The target is a methyltransferase.

Target sequence: MNAQANAGYFDNIYQQPDPFGYATRWYETRKRDILLATLPRTTFARGWELGCSNGEATRGLAARCDYLLATDMSAAAVEQAKQRVGERSNVEILQACHPQQWPVGSFNLIVLSEIGYYLATAELEDLIVRIQNALTADGLLVACHWKHPFEQAQQDGTEVHACIARLLTLPVAYRYDDSDFVLEAWTAQPLSVAQQEGLR

Starting minibinder: HDDDEDEEELEELLQELLDMLESGEYTLEEFIERLREYLELRRRSGVASFMVPRELHERLEEVMERQGMSYGEFMRRLFQ

Modelled complex:
Amino acid sequence: MNAQANAGYFDNIYQQPDPFGYATRWYETRKRDILLATLPRTTFARGWELGCSNGEATRGLAARCDYLLATDMSAAAVEQAKQRVGERSNVEILQACHPQQWPVGSFNLIVLSEIGYYLATAELEDLIVRIQNALTADGLLVACHWKHPFEQAQQDGTEVHACIARLLTLPVAYRYDDSDFVLEAWTAQPLSVAQQEGLR
Amino acid sequence: HDDDEDEEELEELLQELLDMLESGEYTLEEFIERLREYLELRRRSGVASFMVPRELHERLEEVMERQGMSYGEFMRRLFQ
């Protein structure tokens, strides 16, 4: 099952306001808080959330970006995200299927959360290469994925992160790995936050 | 105006500009300036992102490389 084949599936699911419990489950709130807390800058010039779902993480990411592009293949998810985020001059929320549609521009932050395991290996590999080309020289890729198998997944989150690590030519910046999900980031930025602030 | 019509307009413009560049009717500088003017006009209308079909994006990258300009430098000049 590939990304295009999943569009109808997600449109049907998003006929409900919060079909995955993103707004109400503490598990989801905690994961989102961890993702945002690990970001090594207070502000990124241009961010892209690839697979924004109903927009729950989009609001937090918008506060960390001068400009945020949020995309999802599901028109219903995009509509929910627009309603949740509200009118913000620095955020654009668009329906798009990747890689069939691709933004003109480069990004300092790309977030790939909870969509990689829906892709077949070849599709994921192609997406990773395109993502790396879309990053600025100082850009950060953050990926976050559920680790356990489920019916619609073509691979598990551990396999997705192994694939990214194999293909991406950027060093690992940080990793949080627990029983249920893995959060991992890559960047060519040579300095840690402590180094940039002169603490070491 | 209609968002679908705007996307088609961008695709058609980009294809025409690439054709003109490859035919020699436009220099690389004229190509960049014309595209920048269009993107600035859209930005003033409240649209800041430009989604294009993958194949057109790939053509843009290939043409820039043949012109001797890295895609990163092209992007910097386009959005400066």
């Amino acid at each position: 099952m590939n990304a295009q084949a999943n569009a109808g599936y997600f449109d049907n699911i998003y006929q409900q306001p919060d079909p995955f419990g993103y707004a109400t489950r503490w598990y989801e709130t905690r994961k989102r808080d961890i993702l945002l807390a690990t970001l090594p800058r207070t502000t990124f010039a241009r961010g892209w959330e690839l697979g924004c779902s109903n927009g729950e993480a989009t609001r937090g990411l918008a506060a960390r970006c001068d400009y945020l592009l949020a995309t999802d293949m599901s028109a219903a998810a995009v509509e929910q995200a627009k309603q949740r985020v509200g009118e913000r001059s620095n955020v654009e929320i668009l329906q798009a299927c990747h890689p069939q549609q691709w933004p003109v521009g480069s990004f300092n932050l790309i977030v790939l959360s909870e969509i990689g395991y829906y892709l077949a290996t070849a599709e994921l590999e192609d997406l990773i290469v395109r993502i790396q080309n879309a990053l600025t020289a100082d850009g950060l890729l953050v990926a976050c994925h559920w680790k356990h198998p489920f019916e619609q997944a073509q691979q598990d989150g551990t396999e997705v992160h192994a694939c990214i690590a194999r293909l991406l030519t950027l060093p690992v910046a940080y990793r949080y790995d627990d029983s249920d999900f893995v959060l991992e980031a890559w960047t060519a930025q040579p300095l840690s936050v402590a180094q940039q602030e002169g603490l070491r | 105006h209609d968002d679908d019509e705007d996307e088609e307009e961008l695709e058609e413009l980009l294809q025409e500009l690439l054709d003109m560049l490859e035919s020699g009717e436009y220099t690389l500088e004229e190509f960049i300036e014309r595209l920048r003017e269009y993107l600035e006009l859209r930005r003033r209308s409240g649209v800041a992102s430009f989604m294009v079909p993958r194949e057109l994006h790939e053509r843009l990258e290939e043409v820039m490389e043949r012109q001797g300009m890295s895609y990163g430098e092209f992007m910097r000049r386009l959005f400066q």

All structures and binding effects here are computed rather than measured, and they may be mistaken.

## Position 51

What happens if the starting binder, our first parent, changes from M to H at position 51?

Result: Predicted affinity falls sharply. M51, on the binder's strand, rests against target A96, H98, Q101, W102 and P103, whereas the mutant cannot be placed reliably. This patch probably suits a nonpolar chain better than a polar ring.

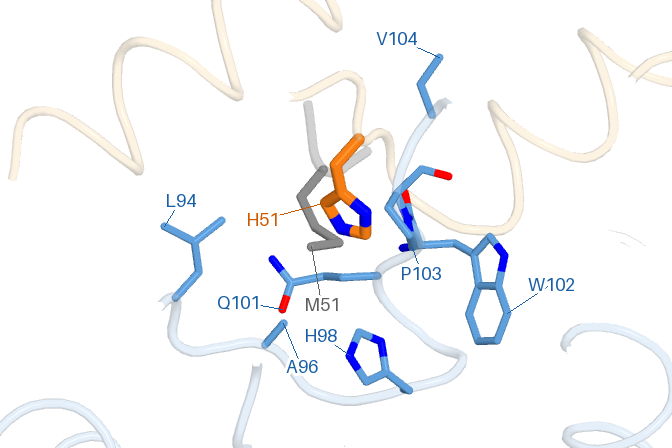
M to H at position 51 is overlaid on the parent's pose, with the old side chain gray, the new one orange and target residues, including A96, W102 and P103, blue. Dashes in these pictures mark polar contacts in a single prediction; the text goes by what most predictions agree on, which may be fewer bonds.

## Positions 49, 51, 78 and 79

What about S to A at position 49, M to R at 51, L to I at 78 and F to S at 79?

Result: This mutant is far less likely to bind, by the model, and has no dependable pose. In the parent, S49 hydrogen-bonds to target E92, and F79 lies against target V104 and G105. Removing that hydroxyl and ring could hurt, as could a charge at 51.

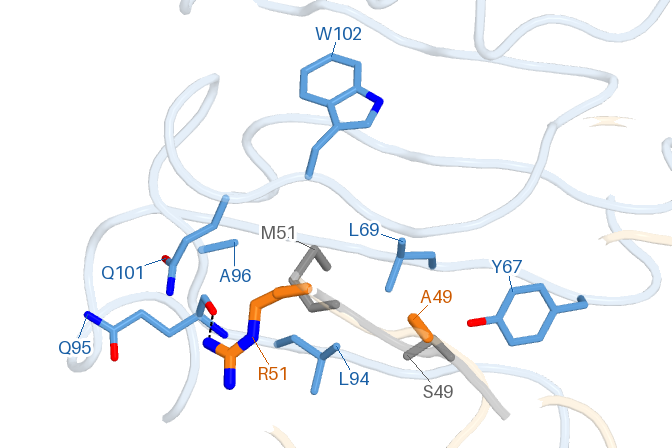
M to R at position 51 and S to A at 49 appear with target Y67, L94 and W102.

## Positions 48, 49, 52 and 78

How does the binder fare with A to E at position 48, S to G at 49, V to P at 52 and L to A at 78?

Result: The set is predicted to be severely damaging, and no convincing complex emerges. Binder V52 pairs its backbone with that of target W102. Proline lacks an amide hydrogen and may disrupt this pairing, though the new glutamate might also repel target E92.

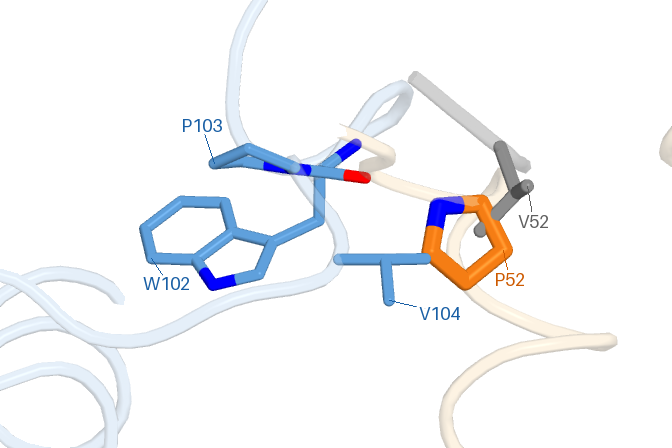
V to P at position 52 is overlaid on the parent's pose beside target W102, P103 and V104.

## Positions 51, 58 and 72

What follows from M to I at position 51, E to D at 58 and G to N at 72?

Result: Predicted affinity rises greatly, and this mutant becomes the parent. I51 keeps most of methionine's partners, exchanging target H98 for L94. Binder D58 preserves the salt bridge to target R130, and N72 adds a hydrogen bond to target S106. Isoleucine is hydrophobic and favors strands, which may help, but no replacement can be credited alone.

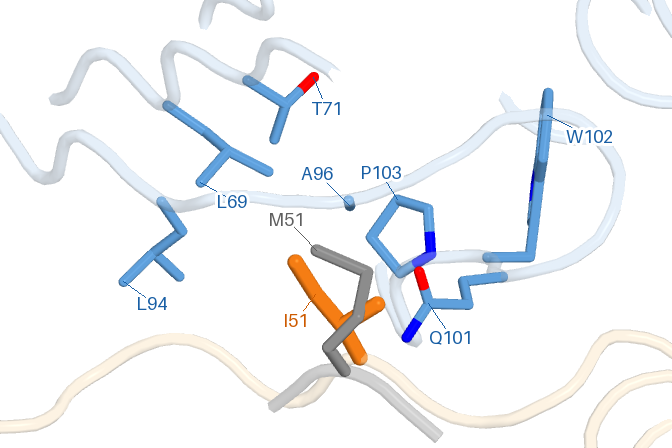
M to I at position 51 is shown among target L94, A96, W102 and P103.

## Positions 51, 54 and 60

Where do I to V at position 51, R to K at 54 and L to T at 60 take us?

Result: By the model, binding becomes much less likely. The shorter V51 no longer reaches target L94 and A96, and T60 gives up leucine's contact with target V104. K54 lacks arginine's salt bridge to target D126 yet remains near the target's positive R130. Thinner hydrophobic packing is plausibly part of the cost.

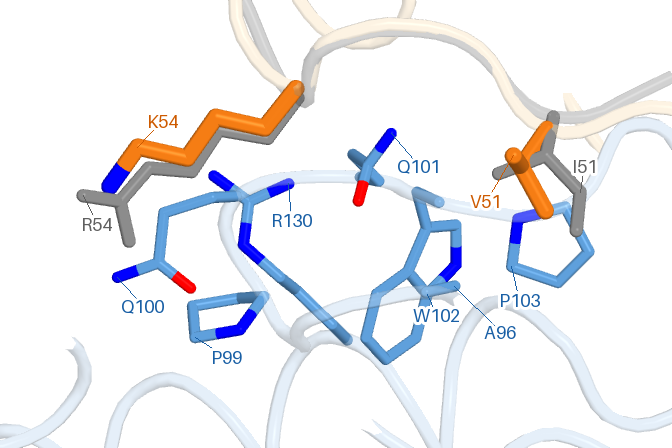
R to K at position 54 and I to V at 51 appear with target Q100, W102 and R130.

## Position 75

What does M to S at position 75, in the binder's fourth helix, do?

Result: The replacement is predicted to be advantageous and is carried forward. Methionine lies against target V104 and G105, while serine sits against G105 and S106 and hydrogen-bonds to the S106 backbone. Binder N72, F74 and F79 gain packing with target T136, V104 and R46, respectively, suggesting that a small side chain lets the helix settle closer.

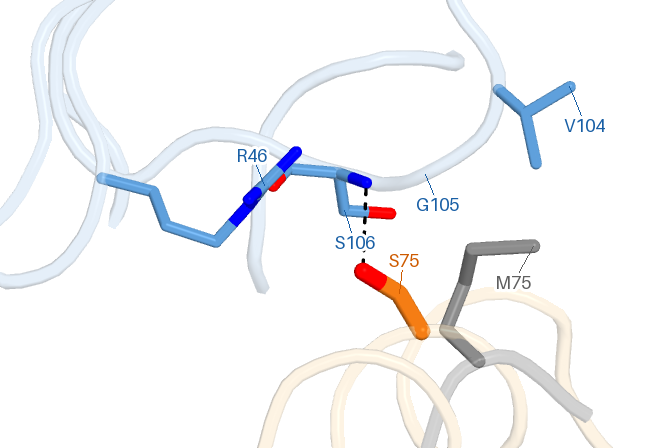
M to S at position 75 is shown with target R46, V104, G105 and S106.

## Position 52

And what of V to S at position 52, on the binder's strand?

Result: Predicted affinity falls steeply, leaving no trustworthy pose. Valine bonds to target W102 through its backbone and leans on target V104. Serine could make the same backbone bond, so the loss probably reflects valine's nonpolar bulk or its preference for strands.

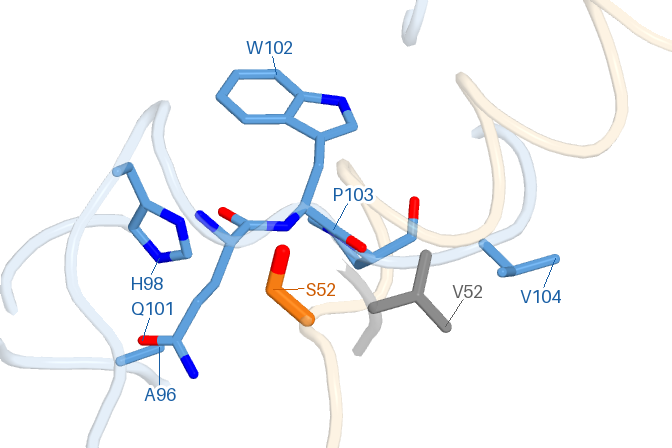
V to S at position 52 is overlaid on the parent's pose near target W102 and V104.

## Positions 48, 51, 57 and 78

What should we expect from A to L at position 48, I to T at 51, H to K at 57 and L to F at 78?

Result: The combination is predicted to be very damaging. L48 gains contact with target Y67 and N90, but T51 loses target L94 and Q101. K57 still touches target W102, without histidine's packing against V104 or its hydrogen bond to the P103 backbone. Binder L60 and F74 also leave target V104. These central losses seem to outweigh the gains.

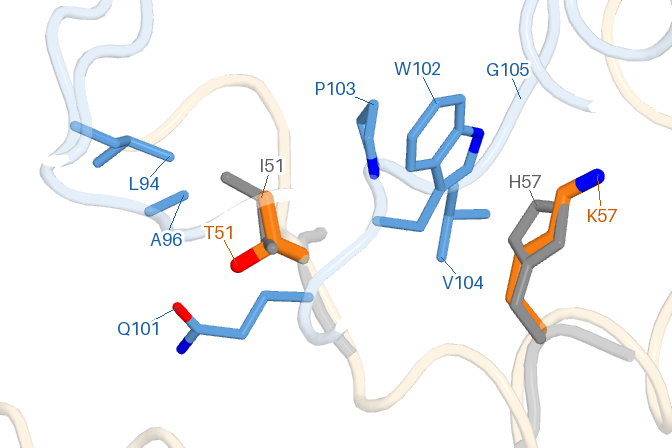
I to T at position 51 and H to K at 57 appear with target L94, W102, P103 and V104.

## Positions 10, 48, 54 and 65

How do L to F at position 10, A to R at 48, R to S at 54 and E to D at 65 play out?

Result: The mutant is more likely to bind, by the model, and becomes the parent. F10 reaches target V104, although binder F50, H57 and F74 lose their packing there. R48 lies along target Y67 and hydrogen-bonds to the target's S89 backbone. S54 trades the salt bridge with target D126 for hydrogen bonds to the backbone of target P99 and Q100, and may relieve repulsion from R130. Binder D65 makes no lasting contact. The individual contributions cannot be separated.

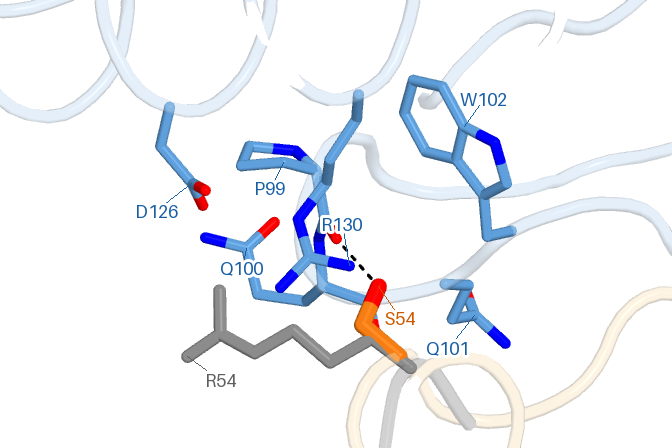
R to S at position 54 is shown with target P99, Q100, D126 and R130.

## Positions 53, 54 and 71

What comes of P to Y at position 53, S to D at 54 and Y to E at 71?

Result: There is a large fall in predicted affinity. D54 keeps the backbone pairing with target Q100 but loses serine's side-chain hydrogen bonds, and forms no salt bridge with target R130. E71 loses tyrosine's packing and hydrogen bond at target G105. Either loss could matter, while position 53 only grazes the target before and after.

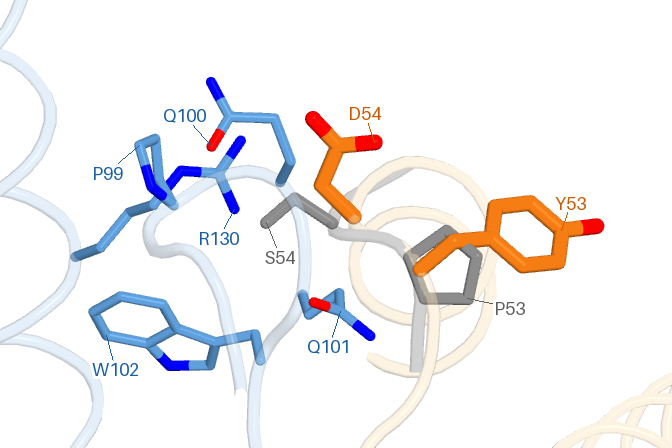
S to D at position 54 and P to Y at 53 appear with target P99, Q100 and R130.

## Positions 52, 61, 72 and 79

What is the effect of V to I at position 52, E to N at 61, N to V at 72 and F to D at 79?

Result: The set is predicted to be tolerated, without clear gain, so the parent stays. I52 retains valine's contacts with target W102 and V104, and N61 makes no stable contact. V72 still touches target T136 but loses hydrogen bonds to L135 and A137, and D79 merely brushes target R46. A new hydrogen bond between binder S75 and target S106 may partly compensate.

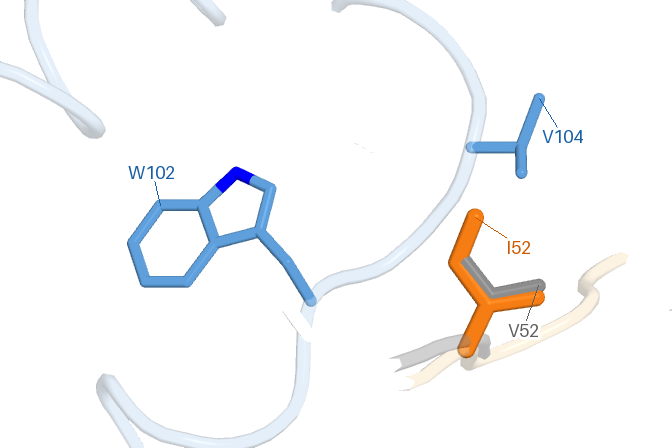
V to I at position 52 is shown beside target W102 and V104.

## Position 76

How does a charge reversal, R to D at position 76, affect the binder?

Result: Predicted affinity is about the same, and the parent is retained. Although next to binder S75, neither residue engages the target consistently, which probably explains the indifference.

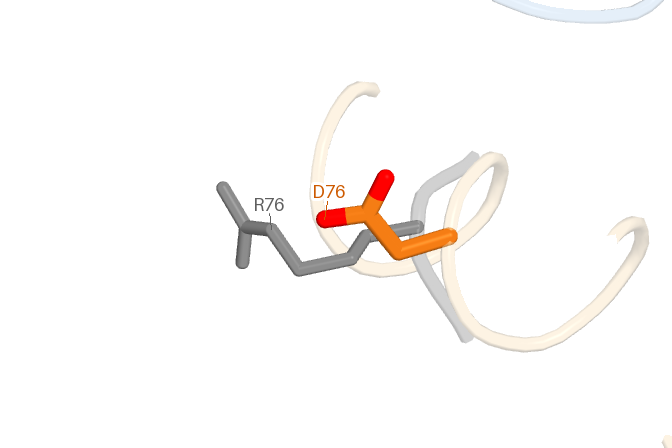
R to D at position 76 is shown, with no target residue near enough to draw.

## Position 32

What about I to V at position 32, in the binder's second helix?

Result: By the model, this mutant is about as likely to bind as the parent, which stays. Both side chains lie away from the interface, where trimming a methyl group apparently costs little.

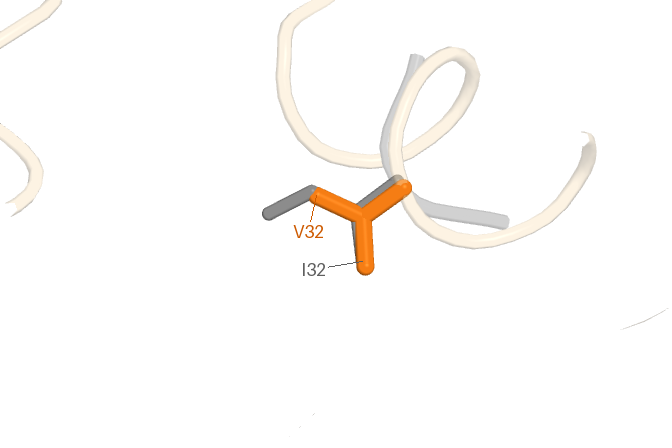
I to V at position 32 appears without any nearby target residue.

## Position 20

What happens with M to K at position 20, in the binder's first helix?

Result: Predicted affinity holds roughly level, and the replacement is not kept. Neither residue has a lasting target contact, so the added charge presumably has nothing there to attract or repel.

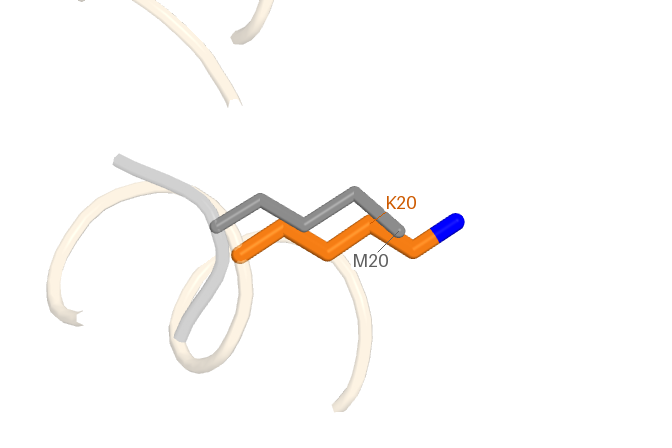
M to K at position 20 is shown, with the target too distant to draw.

## Positions 47, 51, 74 and 79

How does the parent respond to V to A at position 47, I to K at 51, F to A at 74 and F to Y at 79?

Result: These replacements are predicted to be strongly damaging. K51 touches target A96 and hydrogen-bonds to the Q95 backbone, but abandons L94, Q101, W102 and P103. Y79 swaps packing against target V104 for a hydrogen bond to its backbone, and the alanines replace residues that scarcely meet the target. Lost packing at 51 is the likeliest cause, though it is not isolated.

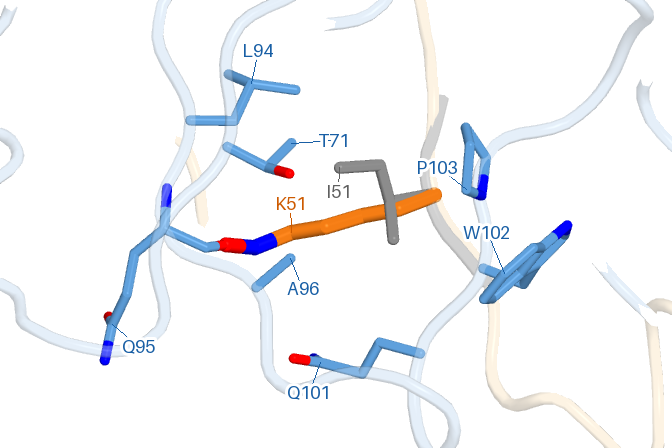
I to K at position 51 appears among target L94, Q95, A96 and W102.

## What the target wants

The best design overall is far more likely to bind than the start, by the model. It carries the new residues F10, R48, I51, S54, D58, D65, N72 and S75.

Its sequence: HDDDEDEEEFEELLQELLDMLESGEYTLEEFIERLREYLELRRRSGVRSFIVPSELHDRLEEVMDRQGMSYNEFSRRLFQ

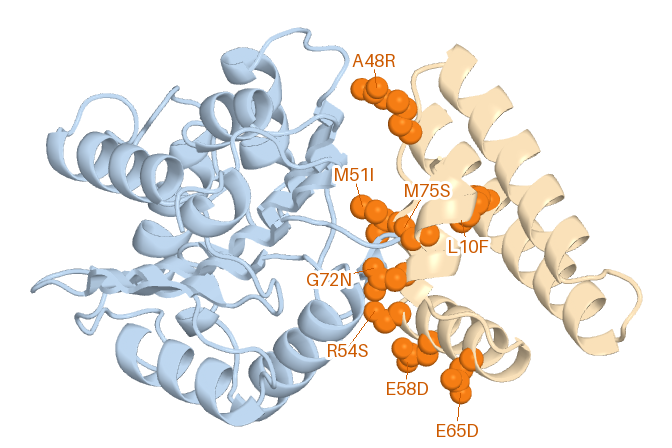
The whole final complex shows the target in pale blue and the binder in pale orange, with side chains that differ from the start as orange spheres.

The predictions favor a binder strand whose positions 50 and 52 pair with the backbone of target V104 and W102. Position 51 does best with a hydrophobic side chain large enough to span target L94, A96 and P103, such as isoleucine. Position 52 suits valine or isoleucine against target V104.

Around the strand, the predictions favor a small serine at 75, facing target G105 and S106, the only gain traced to a single replacement. Grouped replacements support serine at 54, histidine at 57 and tyrosine at 71, all hydrogen-bonding to the target's backbone. The favored design also sets phenylalanine at 10 against target V104, arginine at 48 against target Y67, and an acidic residue at 58 opposite target R130. Binder positions 20, 32 and 76 appear permissive, as do 72 and 79 in one combination.

The predictions argue against polar or charged residues at 51 and serine at 52. With less certainty, they also disfavor valine at 51, proline at 52, lysine at 57, and acidic residues at 54 and 71.